Target, a virulence factor from Xanthomonas (possibly one domain of it): MGRYNPVMHRLAEQAAKESSTQSLPKDASRMYAIAFDLDQKKLQASYHVASYQNAYSDIEKVLRAKGFNRQQGSVYFGGPNVTAVTCVLAAQALSAAYPWFKASVTDIRMLRIEEDNDLSSAL
Starting binder, a 93-residue minibinder: QASEEEIEEEVEELVEAIEEVVEKVPPEERPNVFAKYAEKVVKEHFKRASLEELEKFVVQFIDRLTELSGDPRLRDRLEEKIAQALLKIYQSQ

Folding the sequences together gives this model.
């Protein structure tokens, strides 16, 4: 790509024309999490090794490489550098790397967590 | 696959393009222009990039647009806008 690109300038001009006045969102420190659910029958049918427990380890390795940590089960909390874009691309990376993940997922969500309160003191 | 240097050059070209345009935009409207620009740019770049290239590009692009705006709060808006744009792209496939 050259230094000057008429396409890039046209995109910039279009953005200026198409934008509307909006206030900026509040500046907020946020944590993102990914939560997913796998169908055990579909996972067992599509995961090619004897123990599908290795599937959860494979998922954990990918998500940890992208800045997530396993909180509980299939819930992963993102560290300070994880953003909404990180979450979307992490899901796409899992889907691209593991056909068995795509085949077995019944639900997968990105969660924006405003507060994370430890309830152990209420026990 | 694009090298790190090629990504940096593309980001700089995109930043230079919007810098020229945004100077003509009233200051109160500039954040909306940046957010819309980010959406359009990601949709165009997605067509030509591998997943790894897209991730590296998006990080640098958001960093440079936020820096250009002079408002660090723009970062979160750009991240959210780009994430939603990617979701719409993947949904349409």
């Amino acid at each position: 790509m050259g230094r000057y690109n008429p396409v890039m300038h046209r995109l910039a001009e279009q953005a200026a024309k198409e934008s509307s006045t909006q206030s900026l969102p509040k500046d907020a420190s946020r944590m993102y999490a990914i939560a997913f659910d796998l169908d055990q029958k579909k996972l067992q049918a599509s995961y090619h090794v004897a123990s599908y427990q290795n599937a959860y380890s494979d998922i954990e390795k990918v998500l940890r490489a992208k800045g997530f940590n396993r909180q509980q089960g299939s819930v992963y909390f993102g560290g300070p550098n994880v953003t909404a874009v990180t979450c979307v691309l992490a899901a796409q990376a899992l889907s691209a790397a593991y056909p068995w993940f795509k085949a077995s997922v019944t639900d997968i969500r990105m969660l924006r967590i405003e507060e994370d309160n430890d309830l152990s003191s209420a026990l | 696959q694009a090298s790190e240097e090629e990504i940096e050059e593309e980001v700089e070209e995109l930043v230079e393009a919007i810098e020229e345009v945004v100077e003509k935009v009233p200051p109160e409207e500039r954040p909306n222009v940046f957010a819309k620009y980010a959406e359009k740019v990601v949709k165009e770049h997605f067509k030509r990039a591998s997943l790894e290239e897209l991730e590296k590009f998006v990080v640098q692009f958001i960093d440079r647009l936020t820096e250009l705006s002079g408002d660090p709060r723009l970062r979160d808006r750009l991240e959210e806008k780009i994430a939603q744009a990617l979701l719409k792209i993947y949904q349409s496939q």

Every structure and every outcome described here is computed, not measured, so whether any of these designs really binds is unknown.

The binder is a bundle of four helices, and all of them reach the target. The site has three parts. The first is a target helix running from M8 to E18, with a greasy face built from M8, L11, A12 and A15. The second is the loop that follows it, from S19 to R30. The third is another helix, from A84 to A93, whose V85, V88 and L89 form a second greasy strip. Binder helix 1 lies against M8 and A12, and helix 2 against A12, A15 and E18. Helix 3 meets L89 and Q92, while helix 4 runs along V85 and V88. Charged pairs sit around the edges: in the starting model, binder K36 and K40 pair with target E18, E55 with K66, and E80 with R112.

Each trial below swaps residues in the best design so far, called the baseline.

Trial 1 is K40L + E79A, on helices 2 and 4. The pair is predicted to improve binding and becomes the baseline. K40 lies along target Q14 and A15 and forms a salt bridge with E18. L40 keeps the first two contacts and drops the salt bridge, though binder K36 still pairs with E18. A79 still touches T83, as E79 did. A plausible reason is that leucine suits the greasy side of this helix better than a charge does, but the two swaps are not separated.

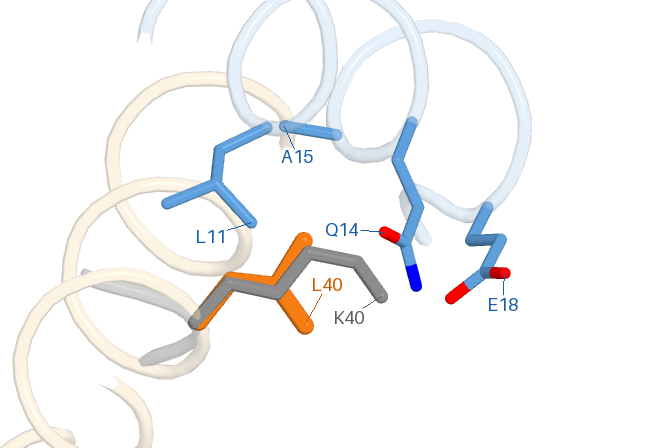
K40L in close-up, with the old side chain in gray, the new one in orange and target residues L11, Q14, A15 and E18 in blue. These views use one predicted model apiece and draw its polar contacts as dashes; some don't hold up in repeat predictions, and the text doesn't count them.

Trial 2 is V21Y + R73F + E80S, on helices 1 and 4. The predicted effect is negative, and the baseline stays. Y21 keeps V21's contacts with A12 and E13 and adds H9, and F73 gains A28, which R73 did not reach. S80 holds the hydrogen bond to target Y32 but loses E80's salt bridge with R112. That lost charge pair may be part of the cost, since the added contacts do not explain a decline.

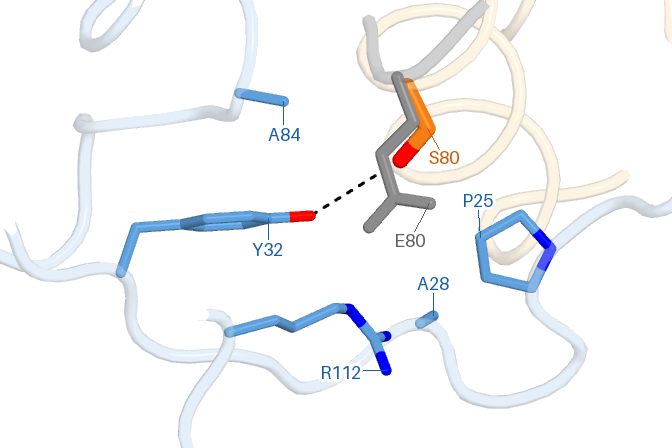
E80S in close-up, with target residues P25, A28, Y32, A84 and R112.

Trial 3 is E13M + A35P + Y90I, on helices 1, 2 and 4. The set ranks far lower in the calculation, and the baseline stays. M13 keeps E13's contact with target M8 and adds R3. P35 loses A35's contact with L24, and I90 keeps Q92 but loses V88, which Y90 had covered. Proline fits poorly inside a helix, so A35P is a likely contributor, though the trial cannot single it out.

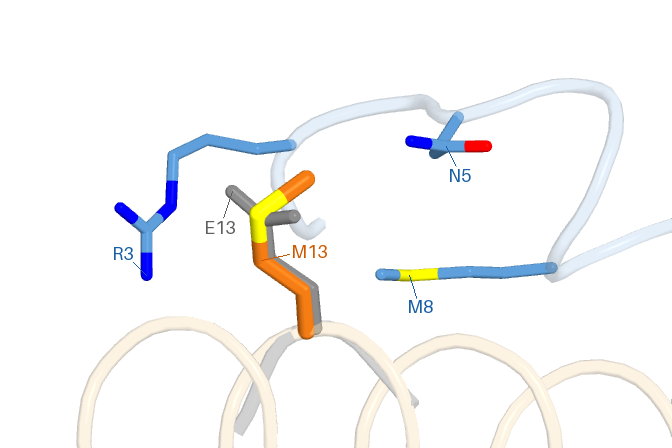
E13M in close-up, with target residues R3, N5 and M8.

Trial 4 is H45Y alone, near the end of helix 2. It is favored by the calculation and becomes the baseline. H45 has no steady contact with the target, whereas Y45 rests against M8. Binder E13 and A17 lose their own contacts with M8 in the new model, so the gain is partly an exchange. The larger aromatic ring probably makes a better partner for the greasy methionine.

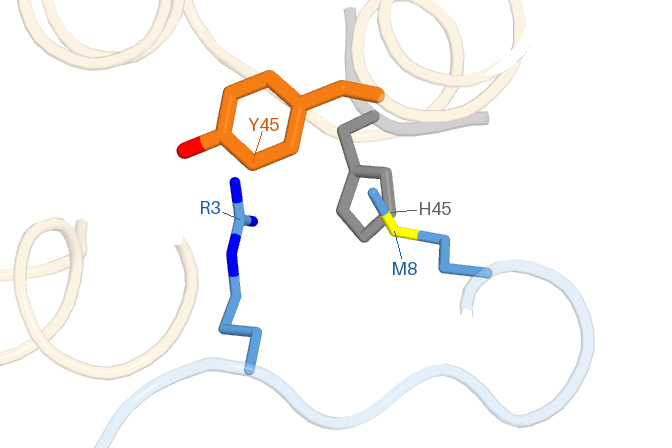
H45Y in close-up, with target residues R3 and M8.

Trial 5 is E13Q + R73S + R77A, on helices 1 and 4. Binding is predicted to improve, and the triple becomes the baseline. Position 13 has only a marginal contact before and after. S73 gives up R73's contact with A28. A77 keeps L24 but loses P25, including the hydrogen bond from R77's side chain to that residue's backbone. The contacts alone would not suggest a gain; one possibility is that removing two positive charges eases repulsion near target K26.

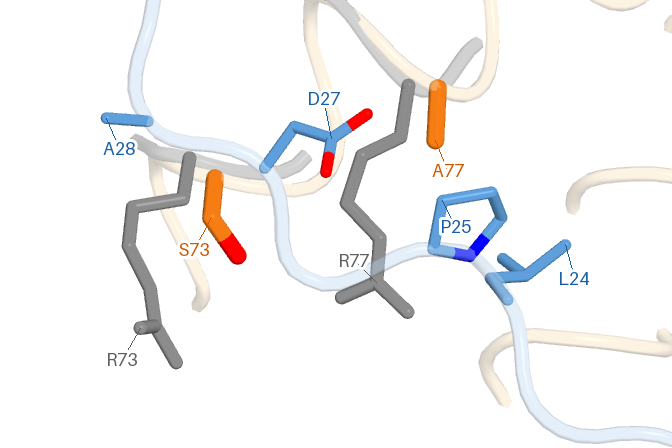
R73S and R77A in close-up, with target residues L24, P25, D27 and A28.

Trial 6 is L14D + N32V + L87T, on helices 1, 2 and 4. Binding is predicted to be impaired, and the baseline stays. D14 still sits against M8, as L14 did. N32's side chain hydrogen-bonds to the backbone of target S20 and Q22; V32 loses those bonds, though its own backbone bonds to S19. T87 has only a faint hold on V88, where L87 packed firmly. All three swaps put the wrong polarity in place, which probably explains the drop as a group.

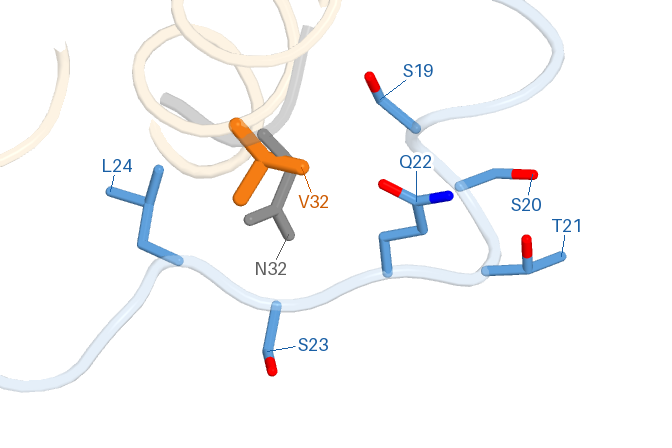
N32V in close-up, with target residues S19, S20, T21, Q22, S23 and L24.

Trial 7 is E80N + Y90L, both on helix 4. The pair ranks lower in the calculation, and the baseline stays. In this baseline E80 only grazes Y32, A84 and R112, and N80 forms a hydrogen bond to Y32. L90 keeps Y90's contact with Q92 but loses V88. The smaller, non-aromatic side chain may cover this end of the site less well, but E80N changed alongside it.

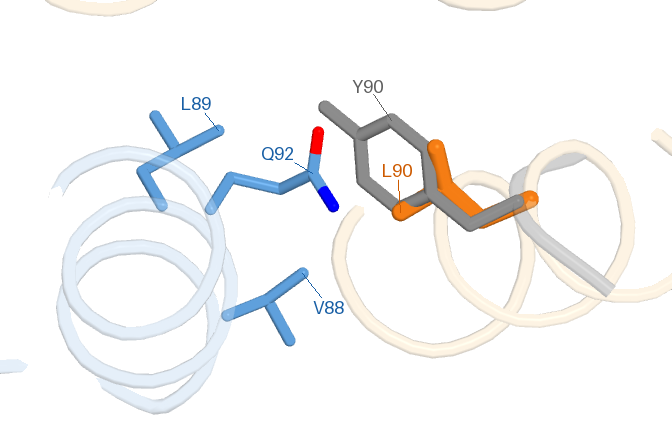
Y90L in close-up, with target residues V88, L89 and Q92.

Trial 8 is Y37F + S73L + L78F, on helices 2 and 4. The set is predicted to improve binding and becomes the baseline. F37 keeps all of Y37's partners: L11, A12 and A15. L73 now lies along K26, where S73 touched nothing, and F78 just reaches L24. Each swap makes its position greasier, which may suit these surfaces, but no single one can claim the gain.

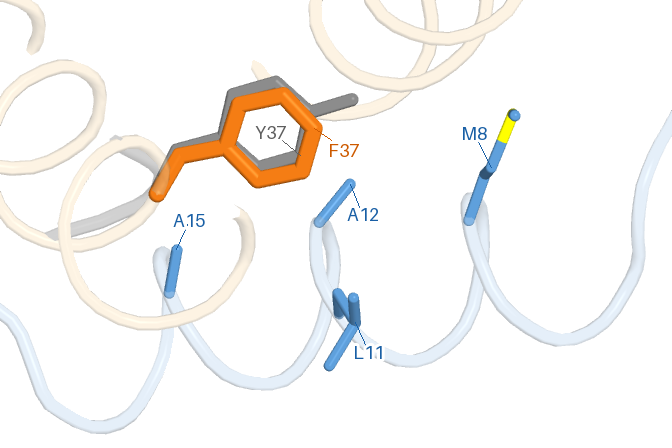
Y37F in close-up, with target residues M8, L11, A12 and A15.

Trial 9 is L14F + E80D + I82Y, on helices 1 and 4. It is disfavored by the calculation, and the baseline stays. F14 keeps L14's contact with M8, and Y82 keeps I82's contact with V85. D80 holds the hydrogen bond to Y32 but loses A84 and the salt bridge with R112. Aspartate is shorter than glutamate, which could account for that loss of reach; whether it drives the result is unclear.

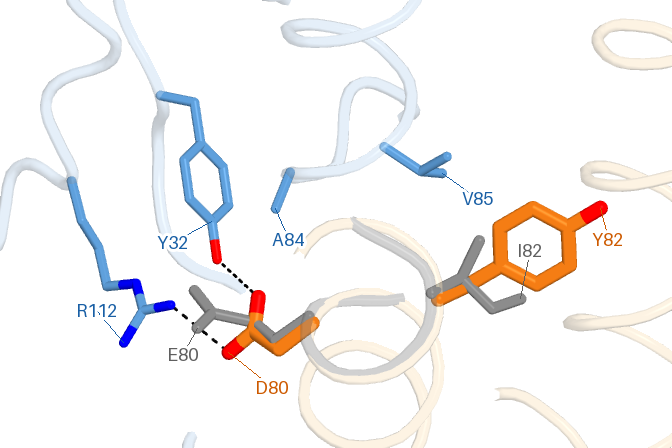
E80D and I82Y in close-up, with target residues Y32, A84, V85 and R112.

Trial 10 is L54V + L73I + L87M, on helices 3 and 4. The predicted effect is negative, and the baseline stays. V54 loses L54's contact with target L89, and neighboring L51 loses L89 too. I73 still lies along K26, and M87 still covers V88. The shorter valine probably leaves L89 less well covered, though the other swaps may matter as well.

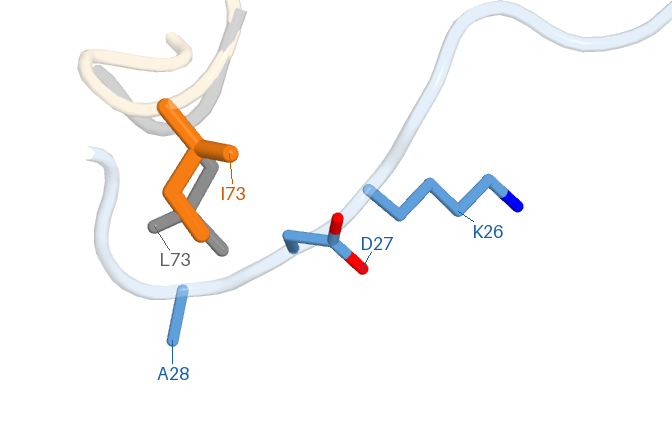
L73I in close-up, with target residues K26, D27 and A28.

Trial 11 is L74F alone, on helix 4. It ranks about level with the baseline, which stays. F74 keeps L74's contacts with L24 and K26, while E80's hydrogen bond to Y32 disappears from the model. Either greasy side chain seems to serve here, and the ring brings no clear advantage.

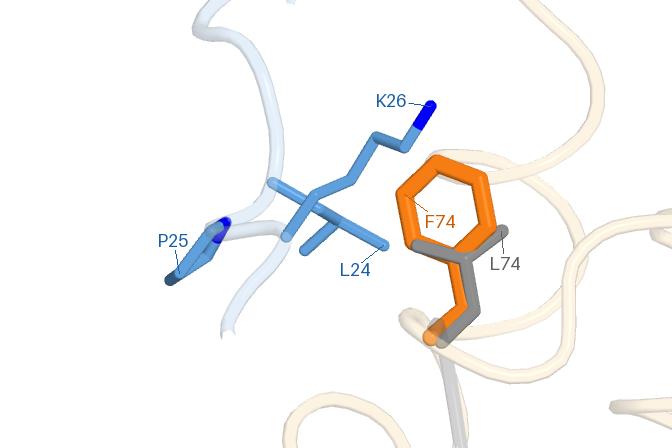
L74F in close-up, with target residues L24, P25 and K26.

Trial 12 is E55Y + R75V + Y90H, on helices 3 and 4. Binding is predicted to be strongly impaired, and the baseline stays. Y55 keeps L89 and adds Q92 but loses E55's salt bridge with K66. V75 loses R75's hydrogen bonds to S29 and to the backbone of P80. H90 bonds to Q92 but no longer covers V88. The likeliest common thread is lost polar pairing, since neither tyrosine nor valine can replace the charge it displaces.

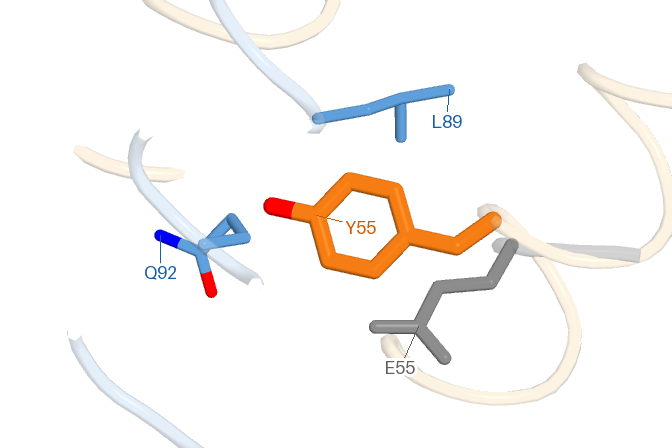
E55Y in close-up, with the old binder laid onto the new pose and target residues L89 and Q92.

Trial 13 is A83V alone, on helix 4. It ranks far lower in the calculation, and the baseline stays. V83 keeps A83's contacts with A84 and V85 and even adds V88. Elsewhere, though, R75 loses its bond to the backbone of P80, A79 loses T83, and E80 loses its hydrogen bond to Y32. The extra bulk probably does not fit the close approach between the helices.

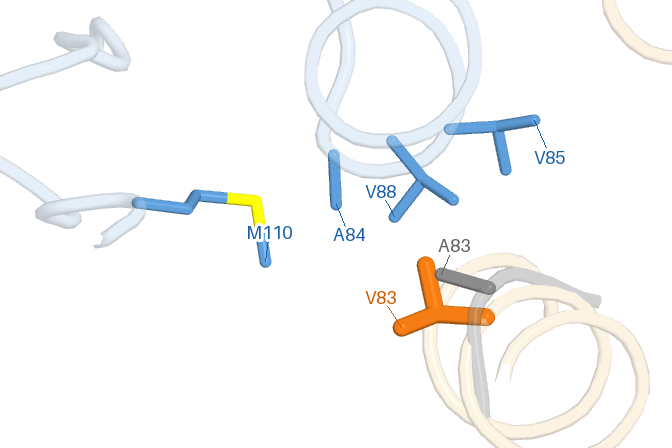
A83V in close-up, with target residues A84, V85, V88 and M110.

Trial 14 is N32H + E55R, on helices 2 and 3. The pair is predicted to impair binding, and the baseline stays. H32 still bonds to the backbone of Q22 and touches S20, T21 and L24, but it loses the bond to the backbone of S20. R55 keeps L89 while placing a positive charge near the positive K66. That repulsion, in place of a salt bridge, is a reasonable suspect.

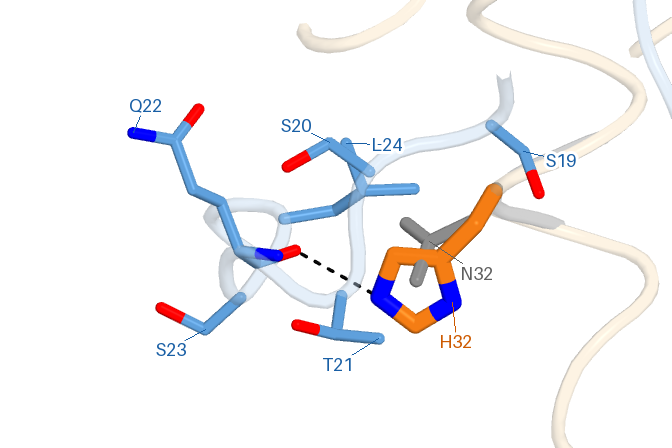
N32H in close-up, with target residues S19, S20, T21, Q22, S23 and L24.

Trial 15 is A79N + A83I + L87V, all on helix 4. The set is strongly disfavored by the calculation, and the baseline stays. In the baseline, A79 touches T83, A83 sits on A84 and V85, and L87 covers V88. The model of the new version is too uncertain to read its contacts, so they cannot explain the result. Added bulk at position 83 is one possible cause.

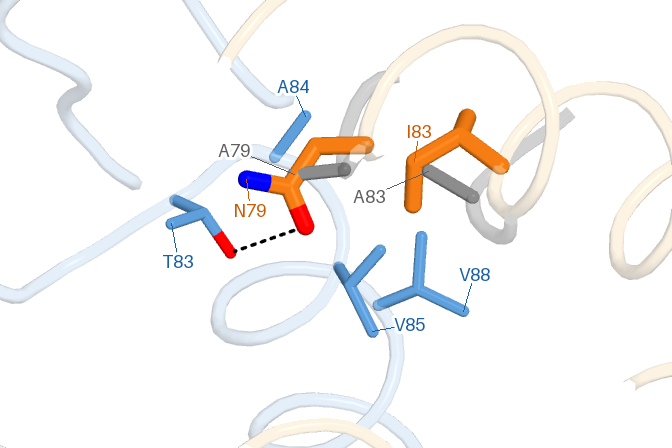
A79N and A83I in close-up, with target residues T83, A84, V85 and V88.

Trial 16 is Q13F + E80D, on helices 1 and 4. The predicted effect is close to neutral, and the baseline stays. F13 trades Q13's contact with M8 for R3, Y4 and N5. D80 keeps the hydrogen bond to Y32 but again loses A84 and the salt bridge with R112. The new contacts of F13 may offset that loss, or neither change may matter much.

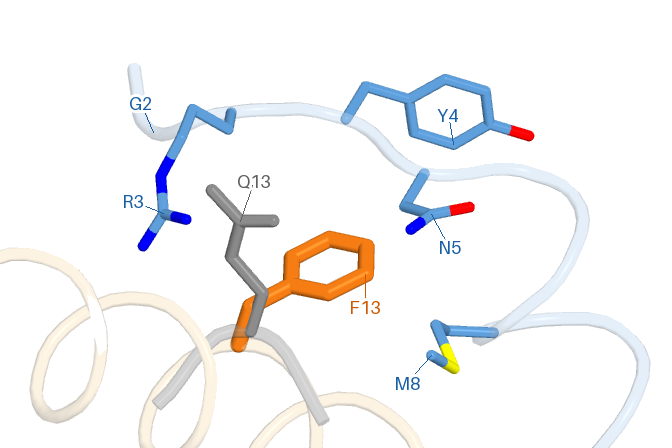
Q13F in close-up, with target residues G2, R3, Y4, N5 and M8.

Trial 17 is P31W + L54I + E55W, on helices 2 and 3. Binding is predicted to be far worse, and the baseline stays. W31 gains L24 and P25, which P31 hardly reached. I54 has only a weak hold on L89. W55 lies against K66, T86 and L89 but cannot form E55's salt bridge with K66. The lost charge pair probably counts against the set, despite the larger contact surface.

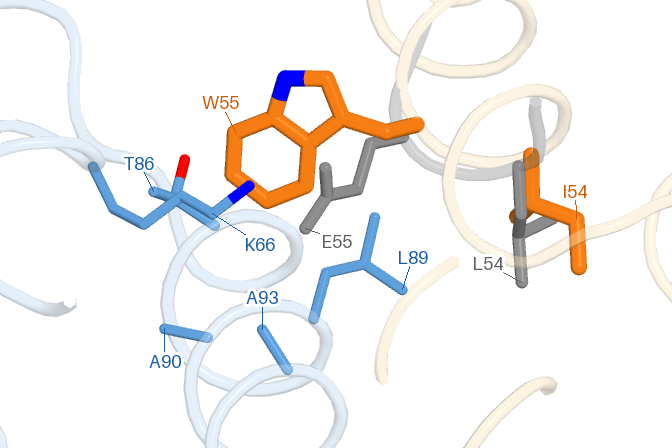
L54I and E55W in close-up, with target residues K66, T86, L89, A90 and A93.

The overall best is therefore the design from trial 8, which is predicted to bind far better than the start. It carries E13Q, Y37F, K40L, H45Y, R73L, R77A, L78F and E79A.

Final binder: QASEEEIEEEVEQLVEAIEEVVEKVPPEERPNVFAKFAELVVKEYFKRASLEELEKFVVQFIDRLTELSGDPLLRDAFAEKIAQALLKIYQSQ

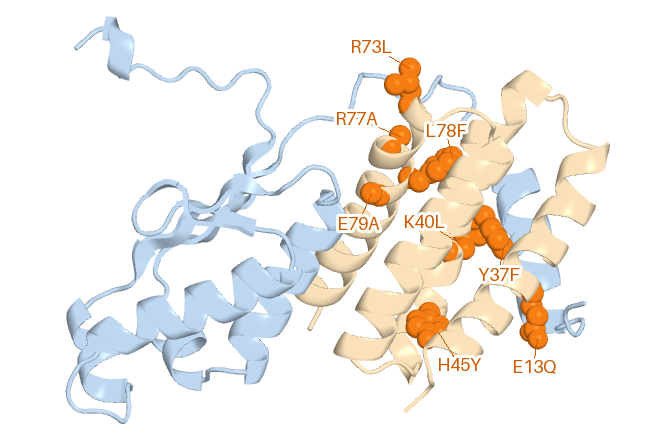
The whole final complex, with the target in pale blue, the binder in pale orange and the side chains that differ from the start as orange spheres.

What the predictions favor is a greasy core with a few well-placed polar partners. Against the target's first helix, they favor leucine at 40 and phenylalanine at 37, though each arrived with other swaps. Tyrosine at 45, tested alone, is the clearest gain, and it meets M8. Leucine at 14 is best kept: aspartate and phenylalanine both appeared in sets that ranked lower.

Along the second helix, position 83 needs to stay small. Valine alone was predicted to be very costly, and isoleucine was part of another large drop. Leucine at 54 and 87 and tyrosine at 90 cover L89, V88 and Q92, and every set that replaced one of them ranked lower, though never in isolation.

Polar partners matter at the rim. Glutamate at 55 faces K66, and tyrosine, arginine and tryptophan there all came in losing sets. Asparagine at 32 holds the backbone of the S20 to Q22 loop, and arginine at 75 bonds to S29 and the backbone of P80. Glutamate at 80 pairs with R112, but its exact value is uncertain, because aspartate came out about level in one pairing.

Near K26, the predictions favor fewer positive charges on the binder, with leucine at 73 and alanine at 77; at 74, leucine and phenylalanine look interchangeable. The things to avoid are bulk at 83, proline within helix 2, and trading a charge that has a partner for mere size.